Scientist: The target is rare lipoprotein A from Enterobacterales: MSAPAAAASGRFVVQVGAVSDQTRAQQYQQRLSQQFSVPGRVIQNGAVWRIQLGPFASKAEASALQQRLQTEAQLQSFIASAQ

The starting nanobody, numbered sequentially like the target, is: QVQLQESGGGLVQTGGSLRLSCKASGRTSDILRMAWSRQAPGKQREFVASIVFINDSAYYSGSVKGRFTVSRDNAKETVYLQMNDLKPEDSAVYYCAAGDLSNIGPKPEDFPYWGRGTQVTVSS

Predicted starting complex, target first:
Amino acid sequence: MSAPAAAASGRFVVQVGAVSDQTRAQQYQQRLSQQFSVPGRVIQNGAVWRIQLGPFASKAEASALQQRLQTEAQLQSFIASAQ
Amino acid sequence: QVQLQESGGGLVQTGGSLRLSCKASGRTSDILRMAWSRQAPGKQREFVASIVFINDSAYYSGSVKGRFTVSRDNAKETVYLQMNDLKPEDSAVYYCAAGDLSNIGPKPEDFPYWGRGTQVTVSS
Repeated sequence: MSAPAAAASGRFVVQVGAVSDQTRAQQYQQRLSQQFSVPGRVIQNGAVWRIQLGPFASKAEASALQQRLQTEAQLQSFIASAQ
Repeated sequence: QVQLQESGGGLVQTGGSLRLSCKASGRTSDILRMAWSRQAPGKQREFVASIVFINDSAYYSGSVKGRFTVSRDNAKETVYLQMNDLKPEDSAVYYCAAGDLSNIGPKPEDFPYWGRGTQVTVSS
């Protein structure tokens, strides 16, 4: 039995932030996904909504995006497990 | 469609502190970055600091790192520049800029929106 393709195939995400407003988190995620041409998602964690890009199958792919975020947008991020 | 208004400039002695504010108004939903630049007479406009609204990532020029702090108020579309340990070479007109994630740099063409500037003068 196969899992949904995108979630099952990726083990890494690039997390960009966490905000308390779900609508703003979705807007940020959509803007980032459009600008960097990558998929993304918003996941609730308690009172905040995590903004994540990916998932990616390899840490190298996640790291490449992390570097693009830093060099193209001066935007700090970290690599996390997609879980 | 975005207007930026700087405030908080003035005269301060060497070693003193000053806090600048920049309020954005108009169609602000597309703003993802605000930045501070400065220009002294006879010099090119130079980058000072910037903040990205998504996660408050901050970036500083080497000349101000450790002395200046950029921050924002989530509720007000306002950014601040706290300037500590001021030196005469910090004297300049300070400009606020706003744009999206692709807008980086101090030049007028690097951002679509700029304020009119606020004068900071540091006396020796």

Colleague: Every structure and every effect on binding here comes from computation, with no experimental measurement behind it.

Scientist: What does L32R, in the binder's CDR1, do?

Colleague: The modelled interaction gets much weaker. The leucine rests against Y28 and R31 on a target helix, while the arginine variant cannot be placed reliably. Putting a positive charge beside target R31 probably trades hydrophobic packing for repulsion. The starting design remains the parent.

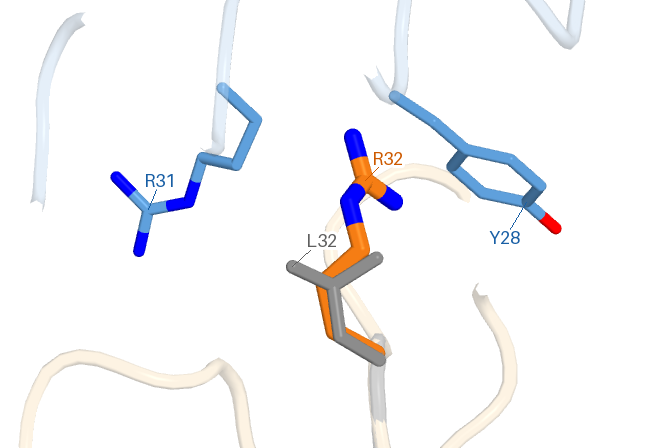
L32R is overlaid on the parent's pose near target Y28 and R31, with the old side chain gray, the new one orange and target residues blue. Throughout, dashed lines are the polar contacts of just the one model drawn; the text follows the consensus of the predictions, so the two can differ.

Scientist: How about Y59F/L101I, in CDR2 and CDR3?

Colleague: Predicted strength stays about the same, so the parent is kept. Binder position 59 lies against target Q74 with or without its hydroxyl. At 101, leucine touches target L32, Q35 and A73, whereas isoleucine meets Q27, Y28 and R31. The packing relocates with no evident net benefit.

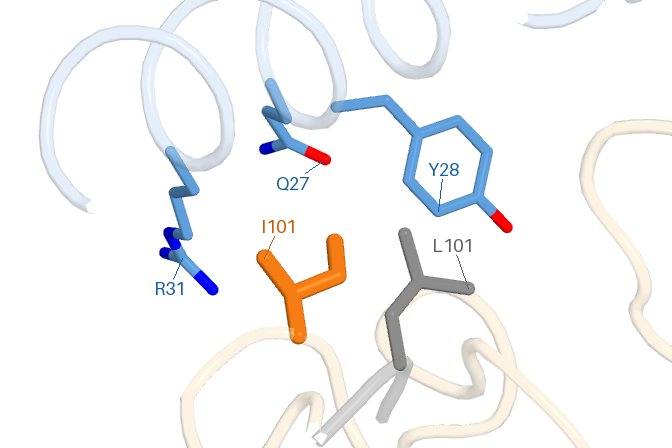
L101I is shown near target Q27, Y28 and R31, with the old binder overlaid on the new pose.

Scientist: And arginines in those same loops, N55R/L101R?

Colleague: They weaken the modelled interaction greatly. In the parent, N55 hydrogen-bonds to the backbone of target V16 and Q76, and L101 supplies nonpolar packing. The variant has no dependable pose. Long, charged side chains may suit neither site, but their effects can't be separated here.

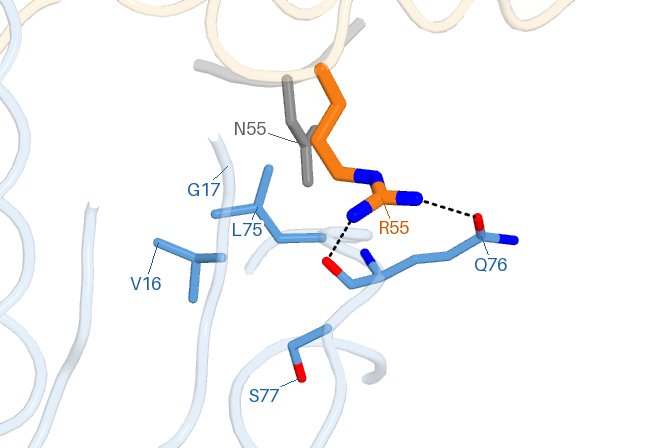
N55R is shown with target V16, G17, L75, Q76 and S77.

Scientist: What happens with L32I/Y59R, in CDR1 and CDR2?

Colleague: The modelled interaction gets stronger, and this variant becomes the parent. Binder I32 keeps the packing against target Y28, though not R31. R59 still lies along target Q74 and adds a hydrogen bond to it, as arginine's long stem and polar tip allow. Elsewhere, binder T28's backbone bonds to target R24, and binder R33 to target Q74's backbone, although binder R72 now approaches the like-charged R24. Neither substitution can take sole credit.

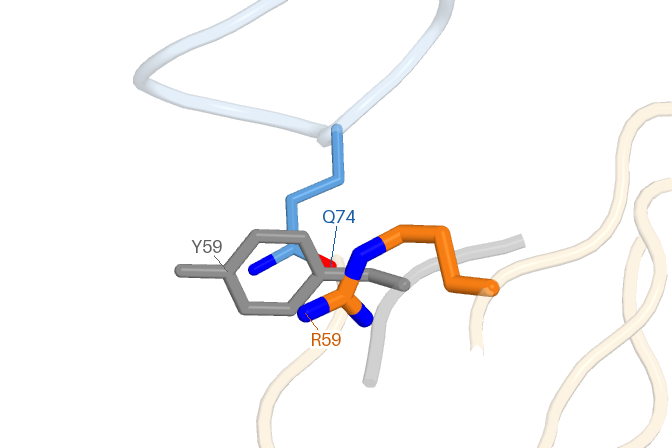
Y59R is shown beside target Q74.

Scientist: From that parent, what about F53W/G105D, in CDR2 and CDR3?

Colleague: That gives a weaker modelled interaction. Binder F53 only grazes target V19, R24 and Y28, and tryptophan grazes just Y28. G105 brushes target E72 and A73, whereas aspartate finds no lasting partner. The pose shifts, adding some packing but breaking backbone hydrogen bonds from binder T28 and S29 to target R24. The larger ring, or an acid near E72, could be responsible.

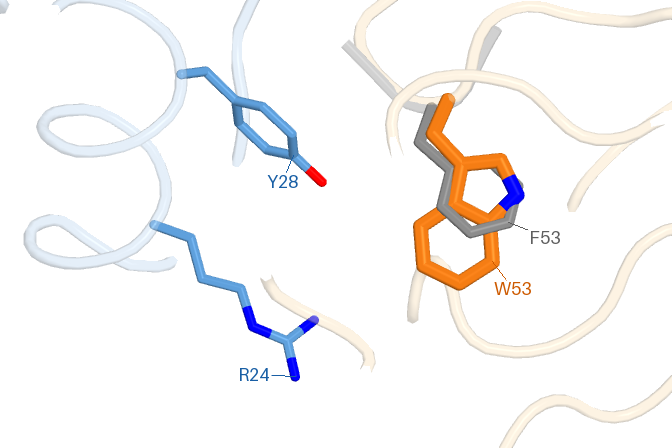
F53W is shown with target R24 and Y28.

Scientist: Suppose CDR1 and CDR3 each take an aromatic residue, I31Y/L101W.

Colleague: The interaction is far weaker in the model. Binder I31 makes a backbone hydrogen bond to target Y28, but Y31 holds no steady contact. In this parent, L101 lies against target Q27, Y28 and R31, its backbone bonding to R31. Tryptophan covers target Y28, R31 and L32 without that bond. Binder T28, I32 and R33 also lose contacts, suggesting that the added bulk unseats CDR1, despite new packing by I54 and I104.

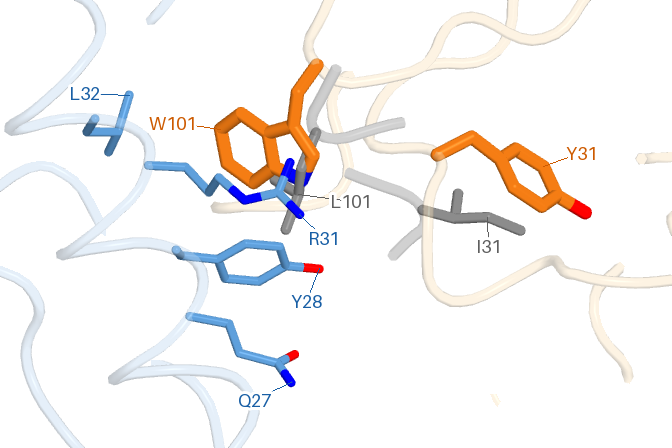
I31Y/L101W is shown with target Q27, Y28, R31 and L32.

Scientist: What comes of R33S/I54N, in CDR1 and CDR2?

Colleague: A much weaker modelled interaction, with no trustworthy placement. The parent's R33 hydrogen-bonds to the backbone of target A73 and Q74. Its I54 nestles among target V16, Y28 and I51 and pairs backbone to backbone with A18. Serine is probably too short to replace the arginine, and asparagine too polar for that hydrophobic patch. Either could account for the loss.

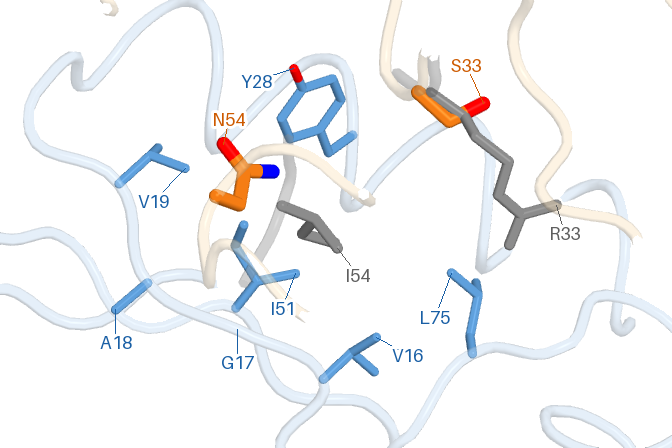
R33S/I54N is overlaid on the parent's pose near target V16, A18, Y28, I51 and L75.

Scientist: Does N103Q, in CDR3, change anything?

Colleague: Yes, the modelled interaction weakens. The asparagine only skims target R31 and Q35, and glutamine keeps no regular contact. The cost seems indirect: binder I104 gains packing against target Q35 but loses its backbone hydrogen bond there, and the bonds from binder T28 to target R24 and binder R59 to target Q74 disappear.

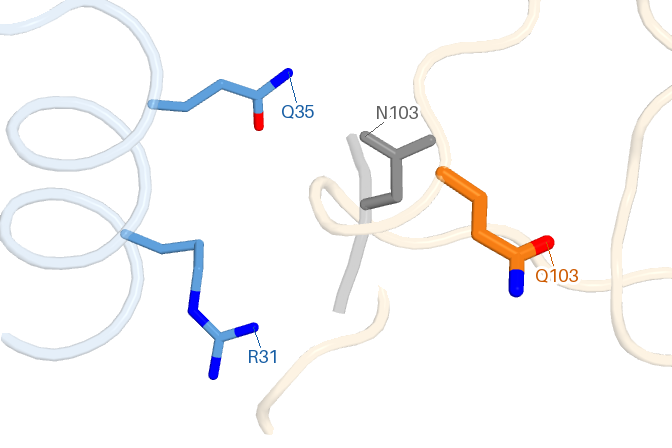
N103Q is shown near target R31 and Q35.

Scientist: And S57R, in CDR2?

Colleague: The predicted interaction gets weaker. Arginine does form a hydrogen bond to target Q76, which serine hardly reaches. However, binder R33 loses its bond to target Q74's backbone, binder L101 leaves target Q27, and binder I104 loses its bond to target Q35. The new contact apparently fails to pay for the wider disturbance.

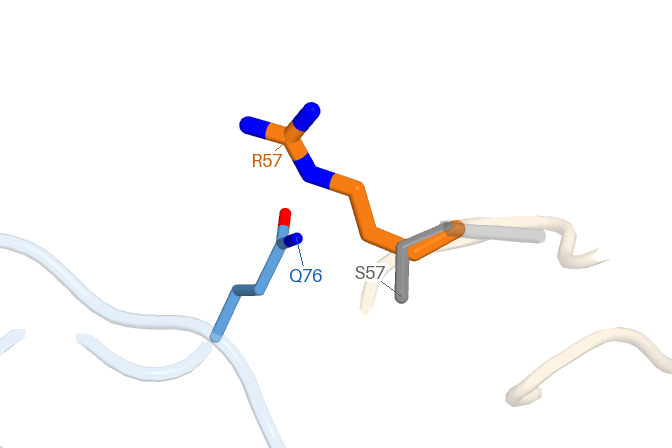
S57R is shown beside target Q76.

Scientist: How does R33Y/L101I, in CDR1 and CDR3, fare?

Colleague: Modelled strength falls sharply. No convincing pose emerges to show what replaces R33's bonds to the target backbone or L101's packing along the target helix. Since L101I was part of an earlier neutral pair, suspicion falls on R33Y, whose ring cannot mimic arginine's hydrogen-bond donors. That comparison involves a different parent, though.

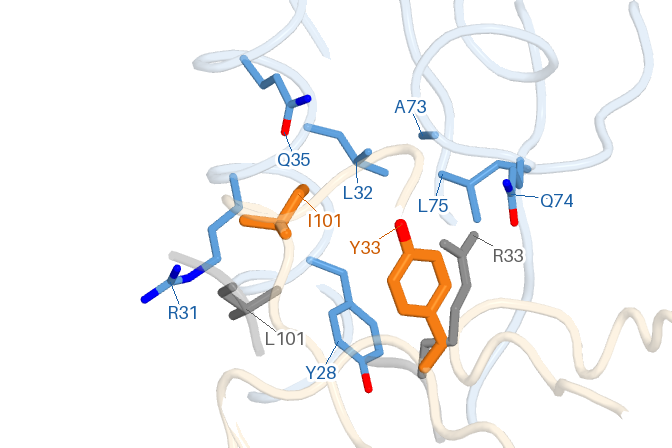
R33Y/L101I is shown with target Y28, R31, Q35, A73 and Q74.

Scientist: What about R33H/I104N, in the same loops?

Colleague: This also makes the modelled interaction much weaker, and leaves the pose uncertain. Histidine lacks arginine's reach toward the backbone of target A73 and Q74. Binder I104 leans on target R31 and L32, with a backbone bond to Q35, and asparagine would offer less nonpolar surface there. Both substitutions may contribute.

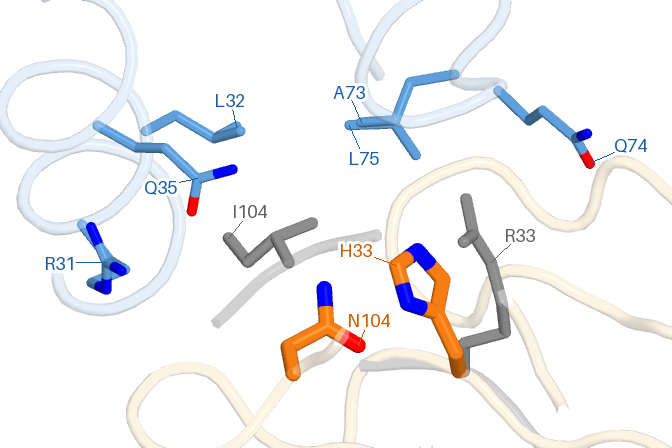
R33H/I104N is overlaid on the parent's pose near target R31, L32, Q35, A73 and Q74.

Scientist: Within CDR3 alone, what does S102M/P106L do?

Colleague: It greatly weakens the predicted interaction. Binder S102 has a backbone hydrogen bond to target R31, while methionine merely brushes R31 and Q35. P106 sits against target A73 and Q74, and leucine retains only Q74. Binder I104 picks up target A73, but binder T28, I31 and R33 all lose hydrogen bonds. Proline's rigidity may help hold the loop in shape, although the pair doesn't isolate that.

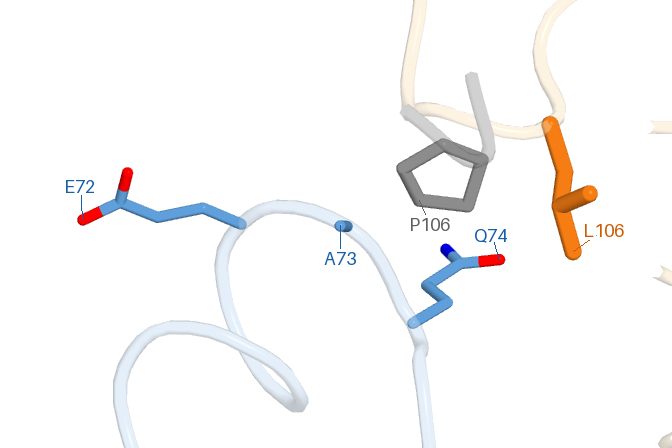
P106L is shown with target E72, A73 and Q74.

Scientist: And N55D/I104T, in CDR2 and CDR3?

Colleague: The interaction comes out weaker in the model. Aspartate lacks asparagine's amide donor, which may explain why the bonds to the backbone of target V16 and Q76 vanish. Threonine gives up I104's contacts with target R31, L32 and Q35 and only grazes E72 and Q74. The binder shifts, gaining a salt bridge from its D30 to target R31, while its I54 exchanges target I51 for L75.

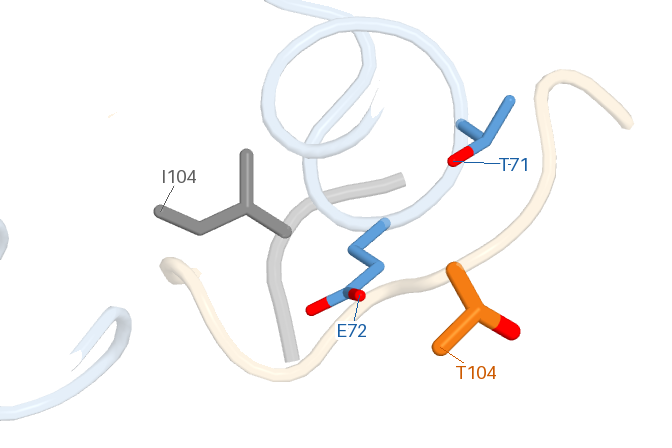
I104T is shown near target T71 and E72, with the old binder overlaid on the new pose.

Scientist: Back in CDR1, what is the effect of I32F?

Colleague: It strengthens the modelled interaction, so F32 joins R59 in the parent. Isoleucine packs against target Y28 alone, whereas phenylalanine spans Y28 and L75. Bridging the target's helix and loop with a hydrophobic ring plausibly outweighs the loss of hydrogen bonds from binder R33 to target Q74 and binder S102 to target R31. Binder I104 also trades packing on target R31 for Q35.

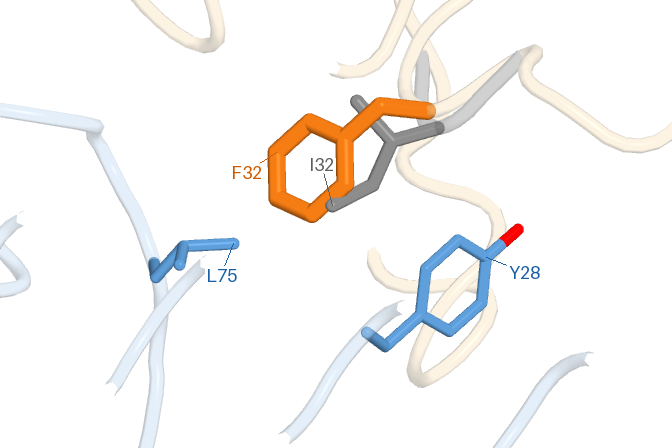
I32F is shown with target Y28 and L75.

Scientist: What does phenylalanine do in CDR2, as N55F?

Colleague: There the modelled interaction becomes far weaker. The ring lies against target V16, G17 and Q76, but cannot make asparagine's hydrogen bonds to their stretch of backbone. Binder S102 regains its bond to target R31 without rescuing the result. This single substitution suggests that the site needs a polar partner more than extra packing.

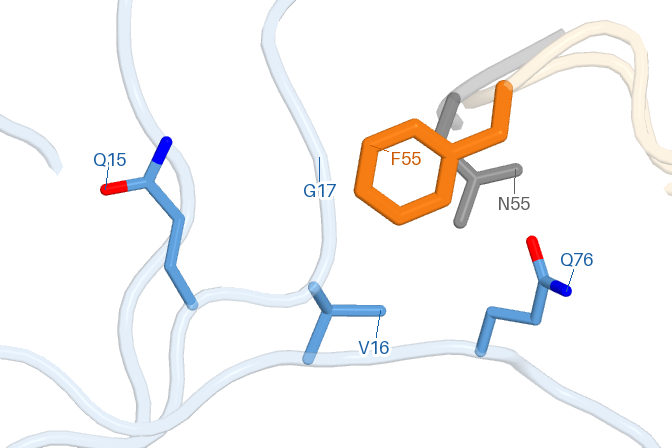
N55F is shown with target Q15, V16, G17 and Q76.

Scientist: And next door, I54R?

Colleague: Predicted strength drops steeply. Isoleucine fits against target V16, Y28 and I51, whereas the arginine variant has no reliable binding position. Burying a long, charged side chain in that patch is likely costly, in line with the earlier variant containing the polar I54N.

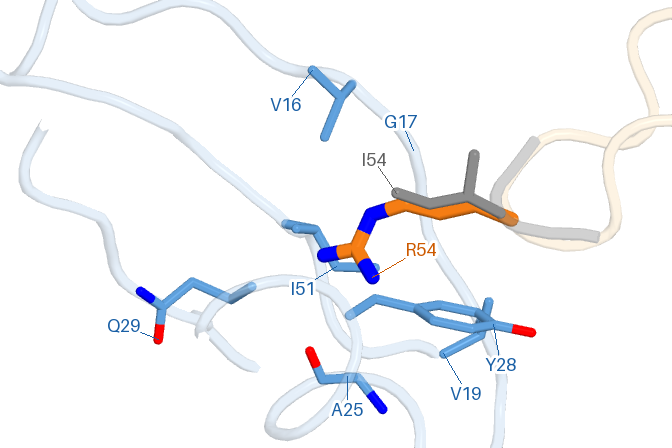
I54R is overlaid on the parent's pose near target V16, V19, Y28 and I51.

Scientist: What about V52N/S57G, both in CDR2?

Colleague: The modelled interaction gets stronger, and both substitutions are kept. Asparagine rests against target L75 as valine did, and glycine, like serine, scarcely meets target Q76. These contacts don't explain the gain, and neither substitution is tested alone.

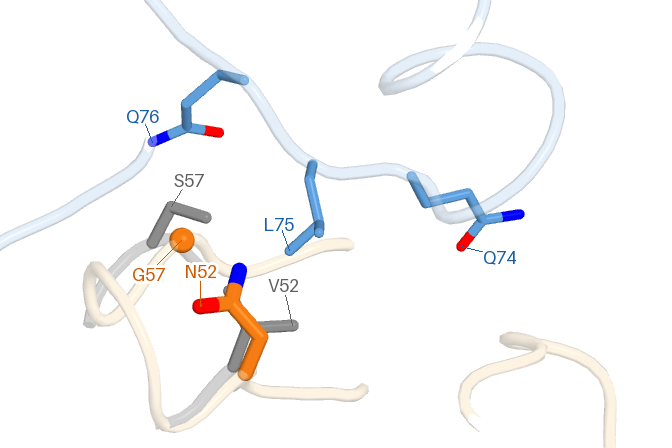
V52N/S57G is shown with target Q74, L75 and Q76.

Scientist: Which design is best overall?

Colleague: That variant, which carries L32F/V52N/S57G/Y59R relative to the start. Its modelled interaction is much stronger than the starting design's, and its interface is predicted with confidence. Its sequence is: QVQLQESGGGLVQTGGSLRLSCKASGRTSDIFRMAWSRQAPGKQREFVASINFINDGARYSGSVKGRFTVSRDNAKETVYLQMNDLKPEDSAVYYCAAGDLSNIGPKPEDFPYWGRGTQVTVSS

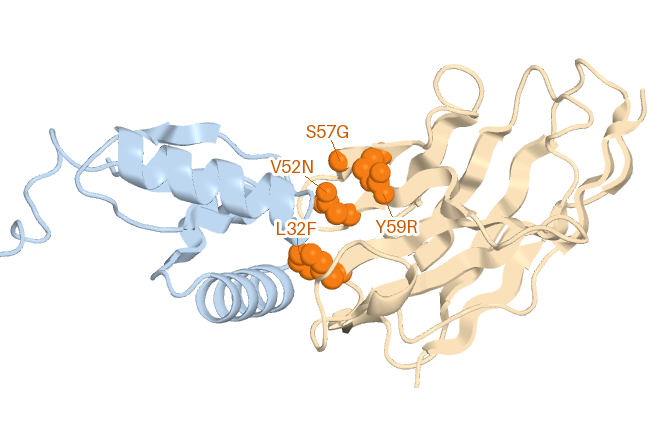
The final complex shows the target in pale blue and the binder in pale orange, with side chains that differ from the start as orange spheres.

Scientist: So what does this target want from a binder?

Colleague: The predictions favor hydrophobic packing around target Y28. That means phenylalanine at binder position 32, reaching across to target L75, and isoleucine at 54, against target V16, Y28, I51 and L75. In CDR3, aliphatic L101 and I104 cover the target helix around R31, while P106 rests on target A73 and Q74.

Around that packing, they favor well-placed hydrogen-bond donors: binder N55 for the backbone of target V16 and Q76, binder R33 for the backbone of target A73, and binder R59 for target Q74. Binder N52 and G57 are favored as a pair, for unclear reasons. The evidence is most direct at 32, 54 and 55, since 33, 59, 101, 104 and 106 change only alongside other positions.

The predictions argue against arginine at binder positions 32, 54 or 57, an aromatic ring at 55, and lengthening N103 to glutamine. Variants that replace R33 or P106, put a large side chain at 101, or make 104 polar also fare poorly. A new hydrogen bond or salt bridge does not ensure stronger predicted binding, so each has to be weighed against what the rest of the interface gives up.